# Side-chain replacements in a minibinder against an actinomycete helix-turn-helix protein

The target was a helix-turn-helix domain-containing protein from Actinomycetes. Its site spanned helices, strands and loops, mixing charged side chains, mostly acidic, with prolines and other nonpolar residues.

Target sequence: MAEQQRGRRAIEVGPTGETVAANIKRLRDRRGMTTRQLSGVLERAGRAIPASGITRMEKAERVVTADELTALAAALQVNPSALLLPLKDGPAELIEITGVGQVGAERAWDWMDGEMPIAEIKPGDPTGAILQFQVDARPAGRRLQLGVSDG

Starting binder: SVEFTPAKRKVLKEAFESEEGYNAFRQKVREFLRNGGSTDNITINVDTSEGSEPLTLTPDELLYARELYYNPMENGNPSVLDQ

In silico complex, binder last:
């Protein structure tokens, strides 16, 4: 019986997966780490990923699971948003996000931070729309609170 | 419900055309969010082509003005620059 081909199932890496791939490589290169060195950090942290797996992730040839995403963020000393979004921050700079489509980068970052919905809010009750979004997106201590000083 | 007057839209458009103007606006939004929102109006001094002008916004206007910045040309909506 010939070996069954795992590669027959094309990987299902969408735009966010491509962003994660690029960011892992960028951050690993910025840290001066080989894939073997990054693999070692992950193994010591309790979530091993072989160096070859990291290479495939960086080429967007392998999906990154949610558990792997947080482990990679910690190993590369960034937050998960820094893997999930490209380093673009202007409203005229468009990015593509899986399940969202094209959006302005500033909105995407505010959304990823749990501050603003990804969809445009309406002028009727902007504060209410933001509060309603934050009830589900942030723990109580991190939500917009009217009439309360941050002191 | 928020509806900007033509005068407010003009001032916002000019403020958002510069990095300095937008950053001043962002700082006011951050201060509002960090200090707990107030029902009082917020006044921001912005530099425009006609000099430094005060811009007074309600809390709803302050928060909604970010939508005009977020969508200059994205999502097919008219930008702040088109107003």
């Amino acid at each position: 019986m010939a070996e069954q081909q795992r590669g027959r199932r094309a990987i299902e890496v969408g735009p966010t997966g491509e962003t994660v791939a690029a960011n892992i490589k960028r951050l690993r290169d910025r840290r001066g780490m080989t894939t073997r060195q990054l693999s070692g950090v992950l193994e010591r942290a309790g979530r091993a990923i072989p160096a070859s797996g990291i290479t495939r992730m960086e080429k967007a040839e392998r999906v990154v699971t949610a558990d792997e995403l947080t482990a990679l963020a910690a190993a590369l000393q960034v937050n998960p948003s820094a893997l999930l979004l490209p380093l673009k921050d202007g409203p005229a700079e468009l990015i593509e996000i899986t399940g969202v489509g094209q959006v302005g980068a500033e909105r995407a970052w505010d959304w990823m931070d749990g501050e603003m919905p990804i969809a445009e809010i309406k002028p009727g009750d902007p504060t209410g729309a933001i509060l309603q979004f934050q009830v589900d997106a942030r723990p109580a201590g991190r939500r917009l609170q009217l009439g309360v000083s941050d002191g | 419900s928020v509806e900007f007057t033509p005068a407010k839209r003009k001032v916002l458009k000019e403020a958002f055309e510069s990095e300095e103007g937008y950053n001043a606006f962002r700082q006011k939004v951050r201060e509002f969010l960090r200090n707990g929102g107030s029902t009082d109006n917020i006044t921001i001094n912005v530099d425009t082509s006609e000099g430094s002008e005060p811009l007074t916004l309600t809390p709803d206007e302050l928060l909604y003005a970010r939508e005009l910045y977020y969508n200059p040309m994205e999502n097919g909506n008219p930008s702040v620059l088109d107003q």

All structures and binding effects described here were computed, and none was measured. Each mutant was made from the incumbent, the best design up to that point. The binder had 83 residues, so any higher residue number belongs to the target.

## 1. Asn71→Gln

The Asn71→Gln mutant showed far better predicted binding and became the incumbent. The starting binder could not be placed reliably on the target, whereas this one could. Yet Gln71, in helix 3, only grazed target Glu120, so its contacts did not explain the size of the gain.

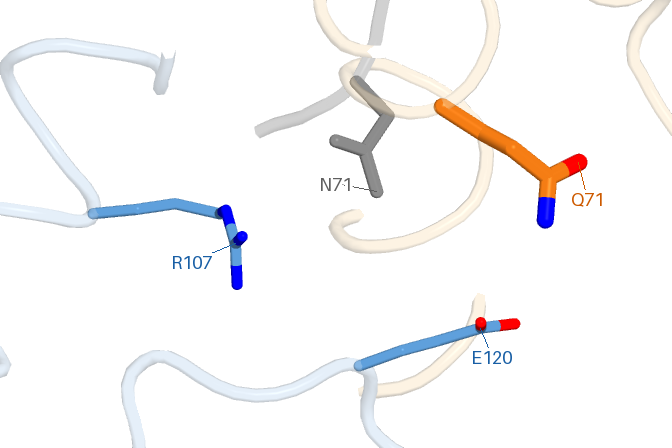
Asn71→Gln near target Arg107 and Glu120, with the old side chain gray, the new one orange and target residues blue. Here and below, any dashes link polar atoms that lie close in one sampled model; the discussion ignores those that don't recur across predictions.

## 2. Arg66→Lys

With Arg66→Lys, predicted affinity went sharply down. In helix 3, Arg66 had formed salt bridges with target Glu106 and Asp110 and rested against Arg107 and Met116. Lysine kept both bridges but left Arg107, and the binder's N-terminus lost contacts with Pro123 and Gly124. Charge alone was apparently insufficient; arginine's broad guanidinium may have set the geometry.

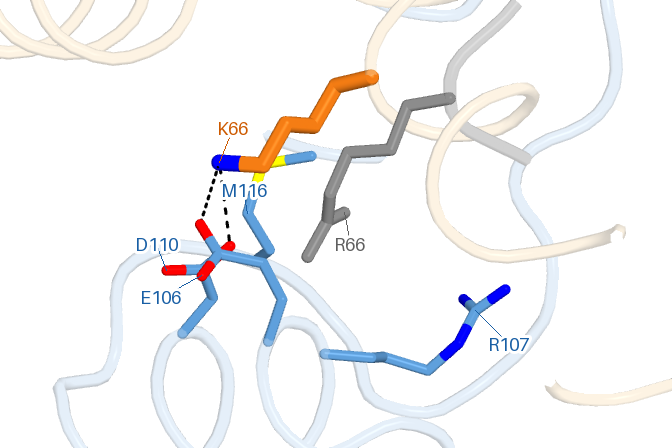
Arg66→Lys among target Glu106, Arg107, Asp110 and Met116.

## 3. Phe32→Tyr

Against the incumbent, Phe32→Tyr was computed to bind worse. The helix 2 phenylalanine had nestled against target Leu144 and Leu146, while tyrosine only brushed them and Thr127. The added hydroxyl probably suited this greasy patch poorly.

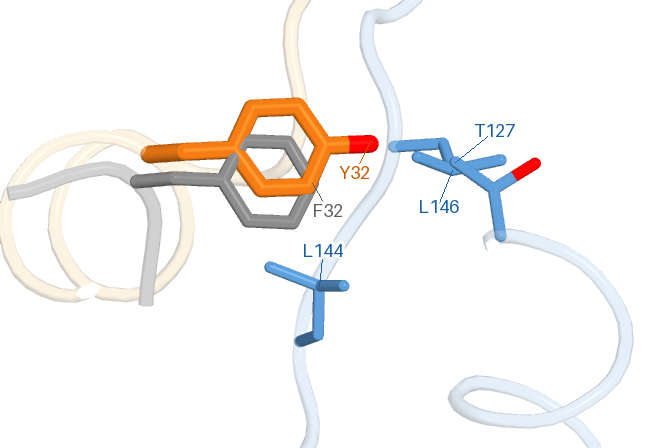
Phe32→Tyr beside target Thr127, Leu144 and Leu146.

## 4. Tyr69→Ile

The expected effect of Tyr69→Ile on affinity was strongly detrimental. Tyr69, in helix 3, had lain against target Pro91 and hydrogen-bonded to its backbone. Aromatic rings pair well with proline, whereas isoleucine, shorter and without a hydroxyl, scarcely reached it. Binder Arg26 also lost its bond to the Asp89 backbone.

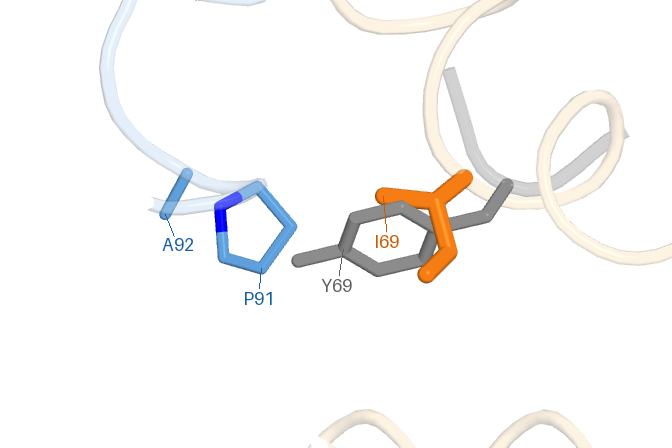
Tyr69→Ile beside target Pro91 and Ala92.

## 5. Leu62→Phe

The Leu62→Phe mutant showed much poorer predicted binding. Neither side chain at this helix 3 position held a lasting target contact, but binder Phe32 left Leu144, Leu63 left Pro126, and Tyr69 lost its hydrogen bond to Pro91. The bulkier ring may have disturbed the binder's own packing.

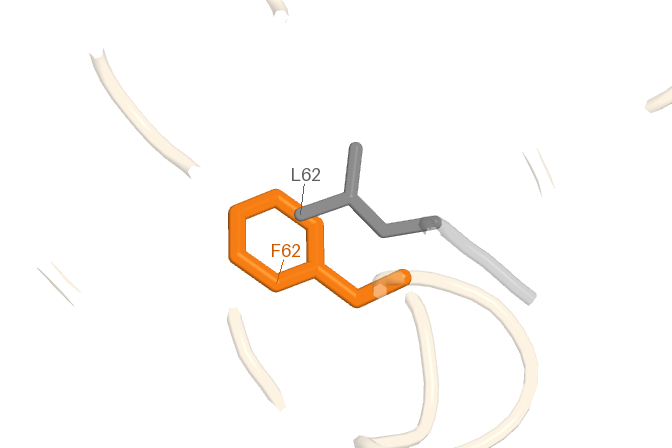
Leu62→Phe, with no target residue near enough to draw.

## 6. Asn23→Arg and Arg66→Lys

With Asn23→Arg and Arg66→Lys together, modelled affinity fell steeply. Position 23, in helix 2, made no persistent target contact before or after. Lys66 again bridged Glu106 and Asp110, while binder Glu19 and Tyr22 came away from Pro91. The added arginine did not rescue the lysine mutant.

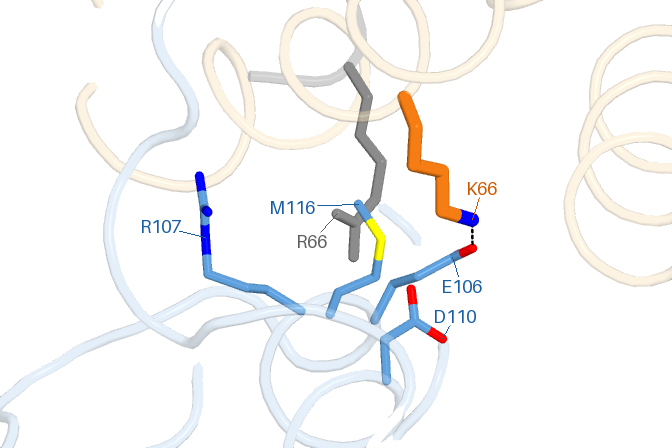
Arg66→Lys with target Glu106, Arg107, Asp110 and Met116.

## 7. Arg26→Tyr

Relative to the incumbent, Arg26→Tyr was predicted to bind worse. From helix 2, arginine had formed salt bridges with target Asp89 and Glu106 and bonded to the Asp89 backbone. Tyrosine still touched Glu106 and found a hydrogen bond to Asp110, but a neutral ring presumably could not replace a cation between two carboxylates.

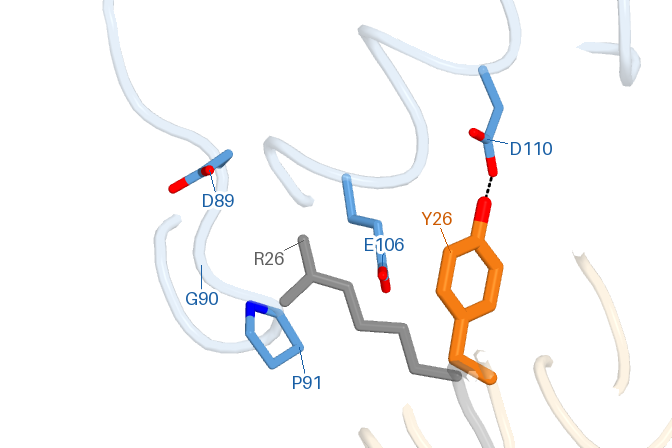
Arg26→Tyr near target Asp89, Pro91, Glu106 and Asp110.

## 8. Phe32→Arg

The computed effect of Phe32→Arg on affinity was severely detrimental. Arginine kept the contact with target Leu146 and added hydrogen bonds to Thr127 and the Gly147 backbone, but gave up Leu144. Those bonds seemingly did not repay the cost of putting a charge beside the leucines.

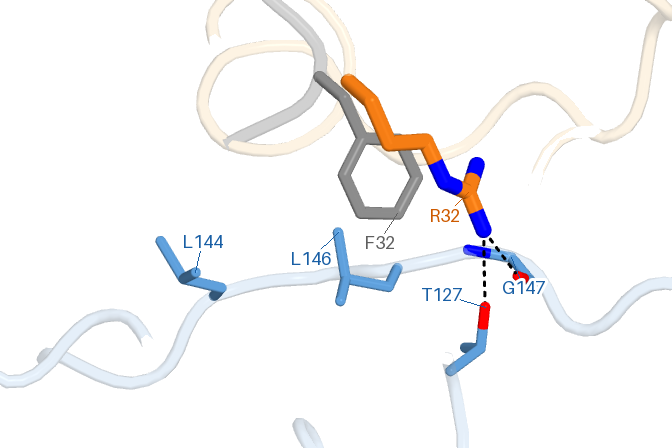
Phe32→Arg among target Thr127, Leu144, Leu146 and Gly147.

## 9. Val2→Tyr

The Val2→Tyr mutant showed far weaker modelled binding. In the N-terminal loop, valine had fitted against target Pro123 and Pro126, making a main-chain hydrogen bond with Pro123. Tyrosine retained only the packing against Pro123, and binder Ser1 lost its backbone bond to Gly124. The large ring probably held the two backbones apart.

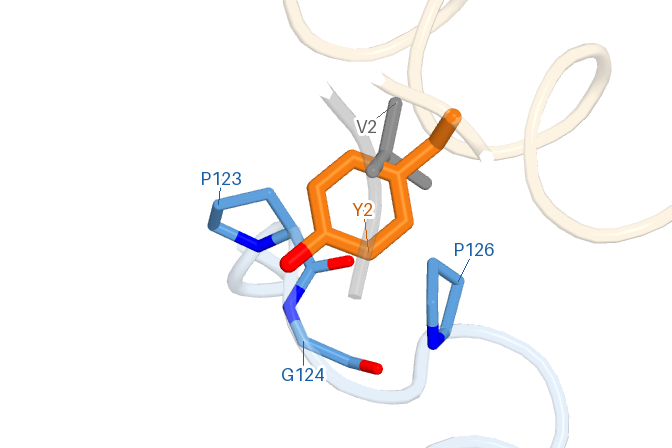
Val2→Tyr beside target Pro123, Gly124 and Pro126.

## 10. Glu67→Phe

Glu67→Phe sent predicted affinity far down. Although close to the like charge of target Glu120, this helix 3 glutamate had formed a salt bridge with Arg107 and a hydrogen bond to the Ile121 backbone. A phenyl ring can make neither, which may be why the mutant had no dependable binding position.

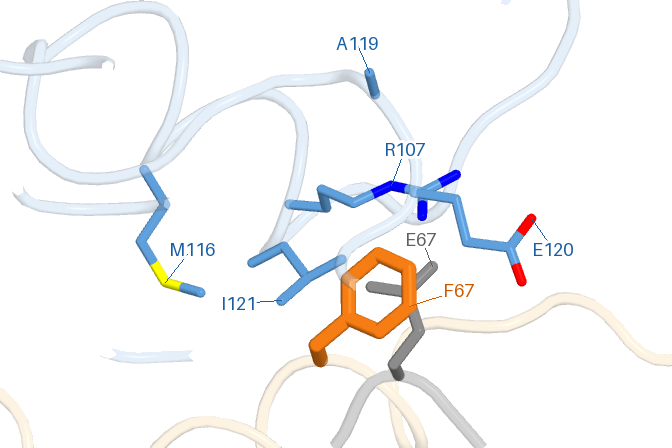
Glu67→Phe near target Arg107, Met116, Glu120 and Ile121.

## 11. Tyr70→His

Compared with the incumbent, Tyr70→His was computed to bind worse. Tyr70, in helix 3, had covered target Gly104, Glu106 and Arg107 and hydrogen-bonded to Glu106 and the Pro91 backbone. Histidine merely skimmed Pro91 and Arg107, and was likely too short to span that surface.

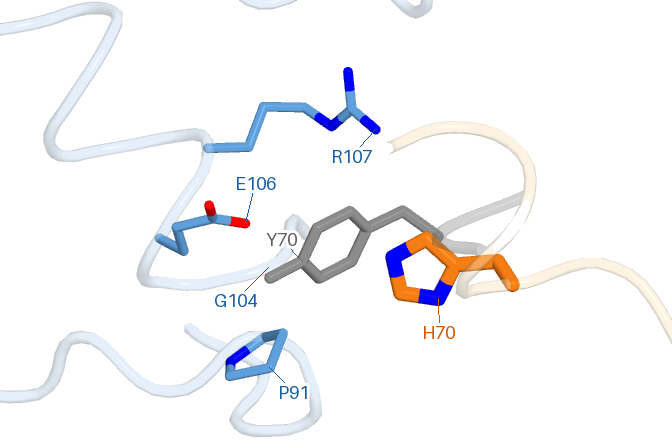
Tyr70→His among target Pro91, Gly104, Glu106 and Arg107.

## 12. Phe32→Tyr and Thr39→Lys

The expected effect of Phe32→Tyr with Thr39→Lys was detrimental to binding. Tyr32 exchanged packing against both target leucines for a hydrogen bond to the Gly147 backbone. In a binder loop, Lys39 reached Val148 and Ser149, where threonine had only grazed Leu146 and Gly147. These additions apparently did not offset the lost nonpolar contact.

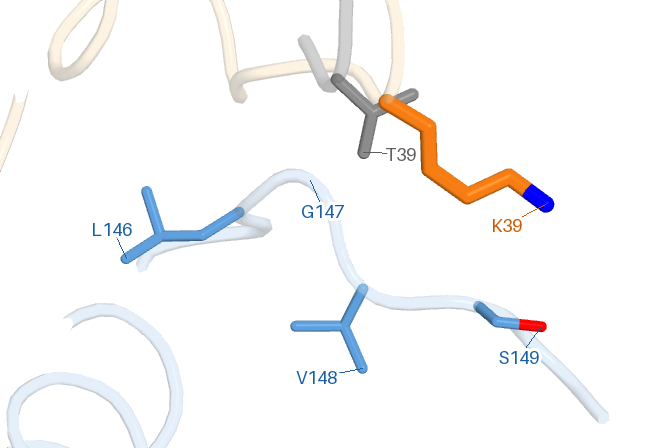
Thr39→Lys beside target Leu146, Gly147, Val148 and Ser149.

## 13. Asp60→Asn and Asn75→Ser

The mutant with Asp60→Asn and Asn75→Ser, both in helix 3, showed better predicted binding and became the incumbent, carrying Gln71 with it. Asp60 had sat near the negative charge of target Asp125. Asparagine removed that pairing while preserving the packing against Pro126 and both hydrogen bonds to Thr127. Position 75 had no lasting target contact in either form. Relief of repulsion was thus a plausible explanation, but neither replacement was tested alone.

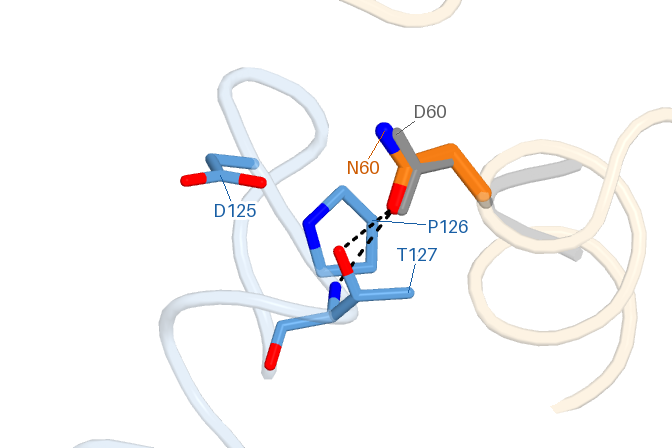
Asp60→Asn beside target Asp125, Pro126 and Thr127.

## 14. Phe32→Leu and Glu67→Phe

With Phe32→Leu and Glu67→Phe, predicted affinity dropped below that of the new incumbent. Leucine held target Leu146 but not Leu144. Phe67 lay against Arg107, Glu120 and Ile121 without glutamate's salt bridge or hydrogen bond. Either loss could have contributed.

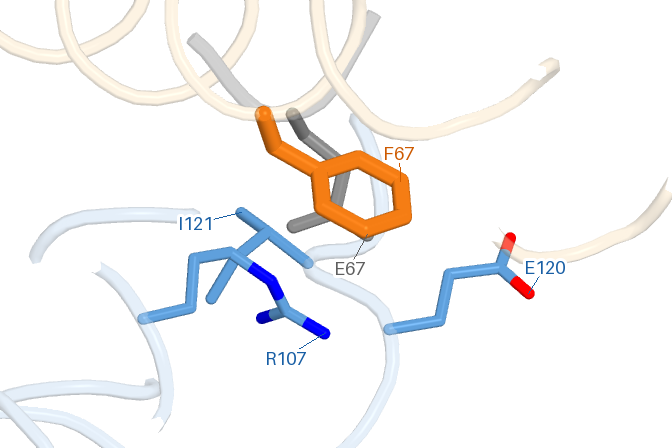
Glu67→Phe with target Arg107, Glu120 and Ile121.

## 15. Phe32→Tyr and Arg66→Lys

Against the incumbent, Phe32→Tyr plus Arg66→Lys was modelled to bind far worse. Tyr32 kept only Leu144 of the target's leucine pair, and although Lys66 preserved both salt bridges, binder Val2 and Glu19 lost packing against Pro123 and Pro91, respectively. Each replacement had already been unfavorable alone.

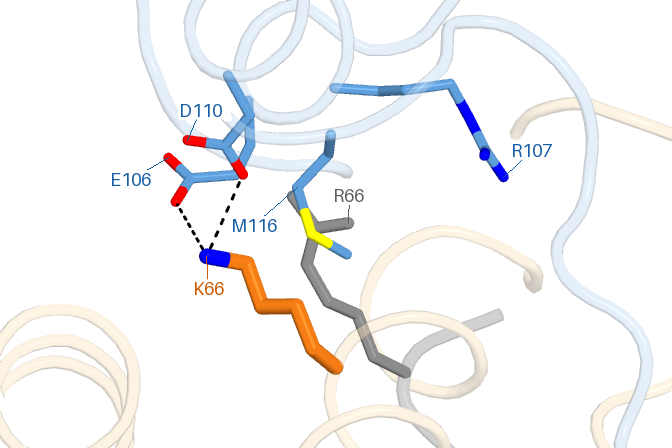
Arg66→Lys near target Glu106, Arg107, Asp110 and Met116.

## 16. Arg66→Lys

The predicted effect of Arg66→Lys alone on this incumbent's affinity was strongly detrimental. Lysine retained arginine's partners, target Glu106, Asp110 and Met116, so local contacts did not explain the drop. Farther away, binder Val2 lost its packing against Pro123, and Glu19 left Pro91 and Ala92, suggesting a shift in how the binder sat.

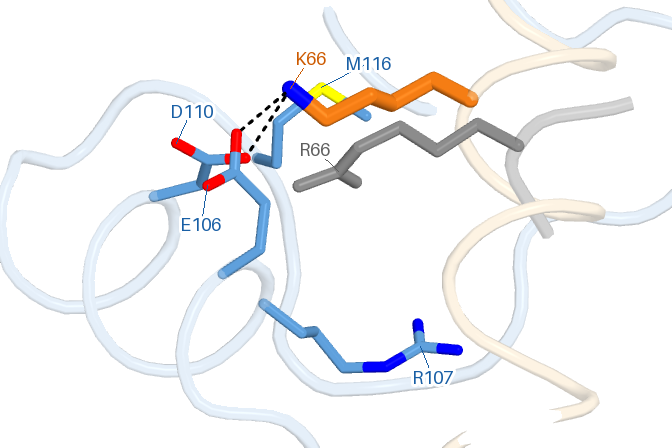
Arg66→Lys beside target Glu106, Arg107, Asp110 and Met116.

## 17. Tyr69→Glu

The Tyr69→Glu mutant showed much poorer computed binding and could not be placed reliably. Like isoleucine, glutamate lacked the ring and hydroxyl that had engaged target Pro91. Adding negative charge near an acidic surface may have compounded the loss.

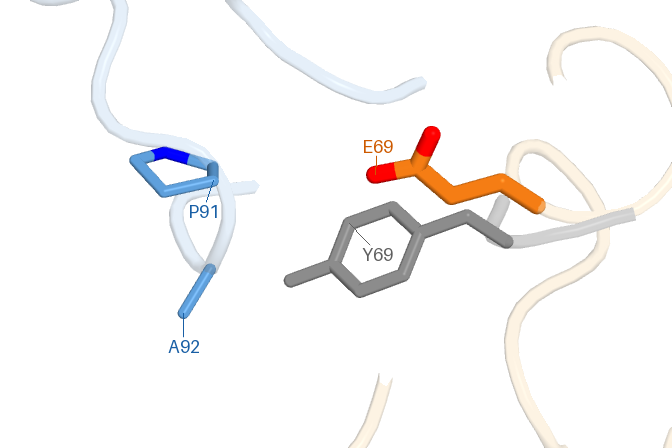
Tyr69→Glu laid onto the incumbent's pose, beside target Pro91 and Ala92.

## 18. Thr39→Lys and Arg66→Lys

With Thr39→Lys and Arg66→Lys, expected affinity fell sharply. Position 39 stayed at the fringe, hardly touching the target around Gly147. Lys66 kept the salt bridges but lost Met116, and binder Glu19 and Tyr22 withdrew from Pro91. The outcome matched that of every other mutant carrying Lys66.

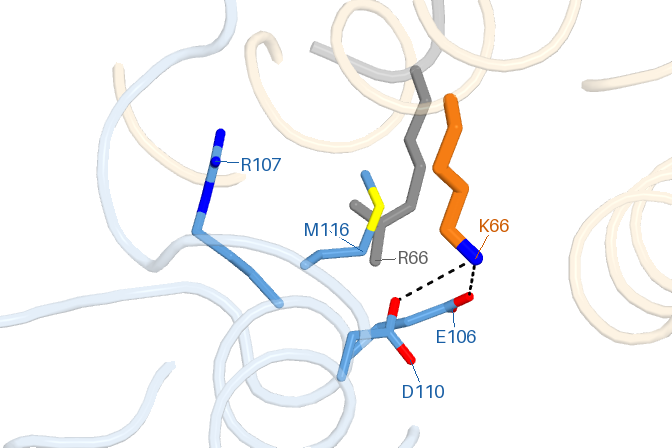
Arg66→Lys alongside target Glu106, Arg107, Asp110 and Met116.

## What this target wants from a binder

The best design was mutant 13, carrying Asp60→Asn, Asn71→Gln and Asn75→Ser. It was predicted to bind far better than the start, through a confidently modelled interface.

Final binder: SVEFTPAKRKVLKEAFESEEGYNAFRQKVREFLRNGGSTDNITINVDTSEGSEPLTLTPNELLYARELYYQPMESGNPSVLDQ

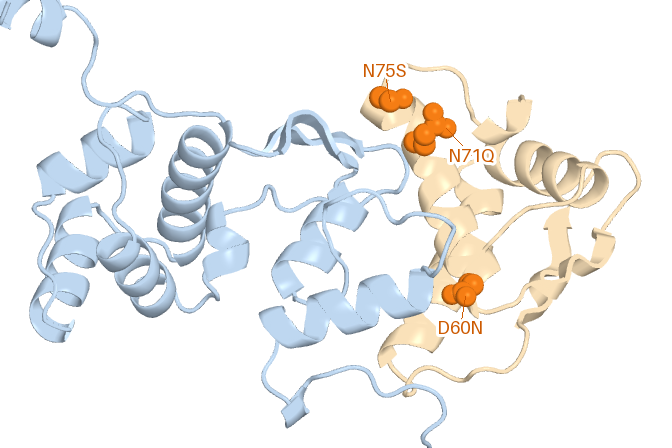
The final complex, with the target pale blue, the binder pale orange and the side chains changed from the start as orange spheres.

The predictions favored arginines at binder positions 26 and 66, facing target Asp89, Glu106 and Asp110, and glutamate at 67, opposite Arg107. They favored tyrosines at 69 and 70 for packing and hydrogen bonding around Pro91 and Glu106, phenylalanine at 32 against Leu144 and Leu146, and a compact valine at 2 beside Pro123. Glutamine was strongly preferred to asparagine at 71, for reasons the contacts left open, and neutral Asn60 near Asp125 was favored in company with Ser75.

They disfavored lysine at 66 despite its conserved charge, polar groups at 32, bulky rings at 2 and 62, and the loss of either tyrosine at 69 and 70 or of the salt bridges from 26 and 67.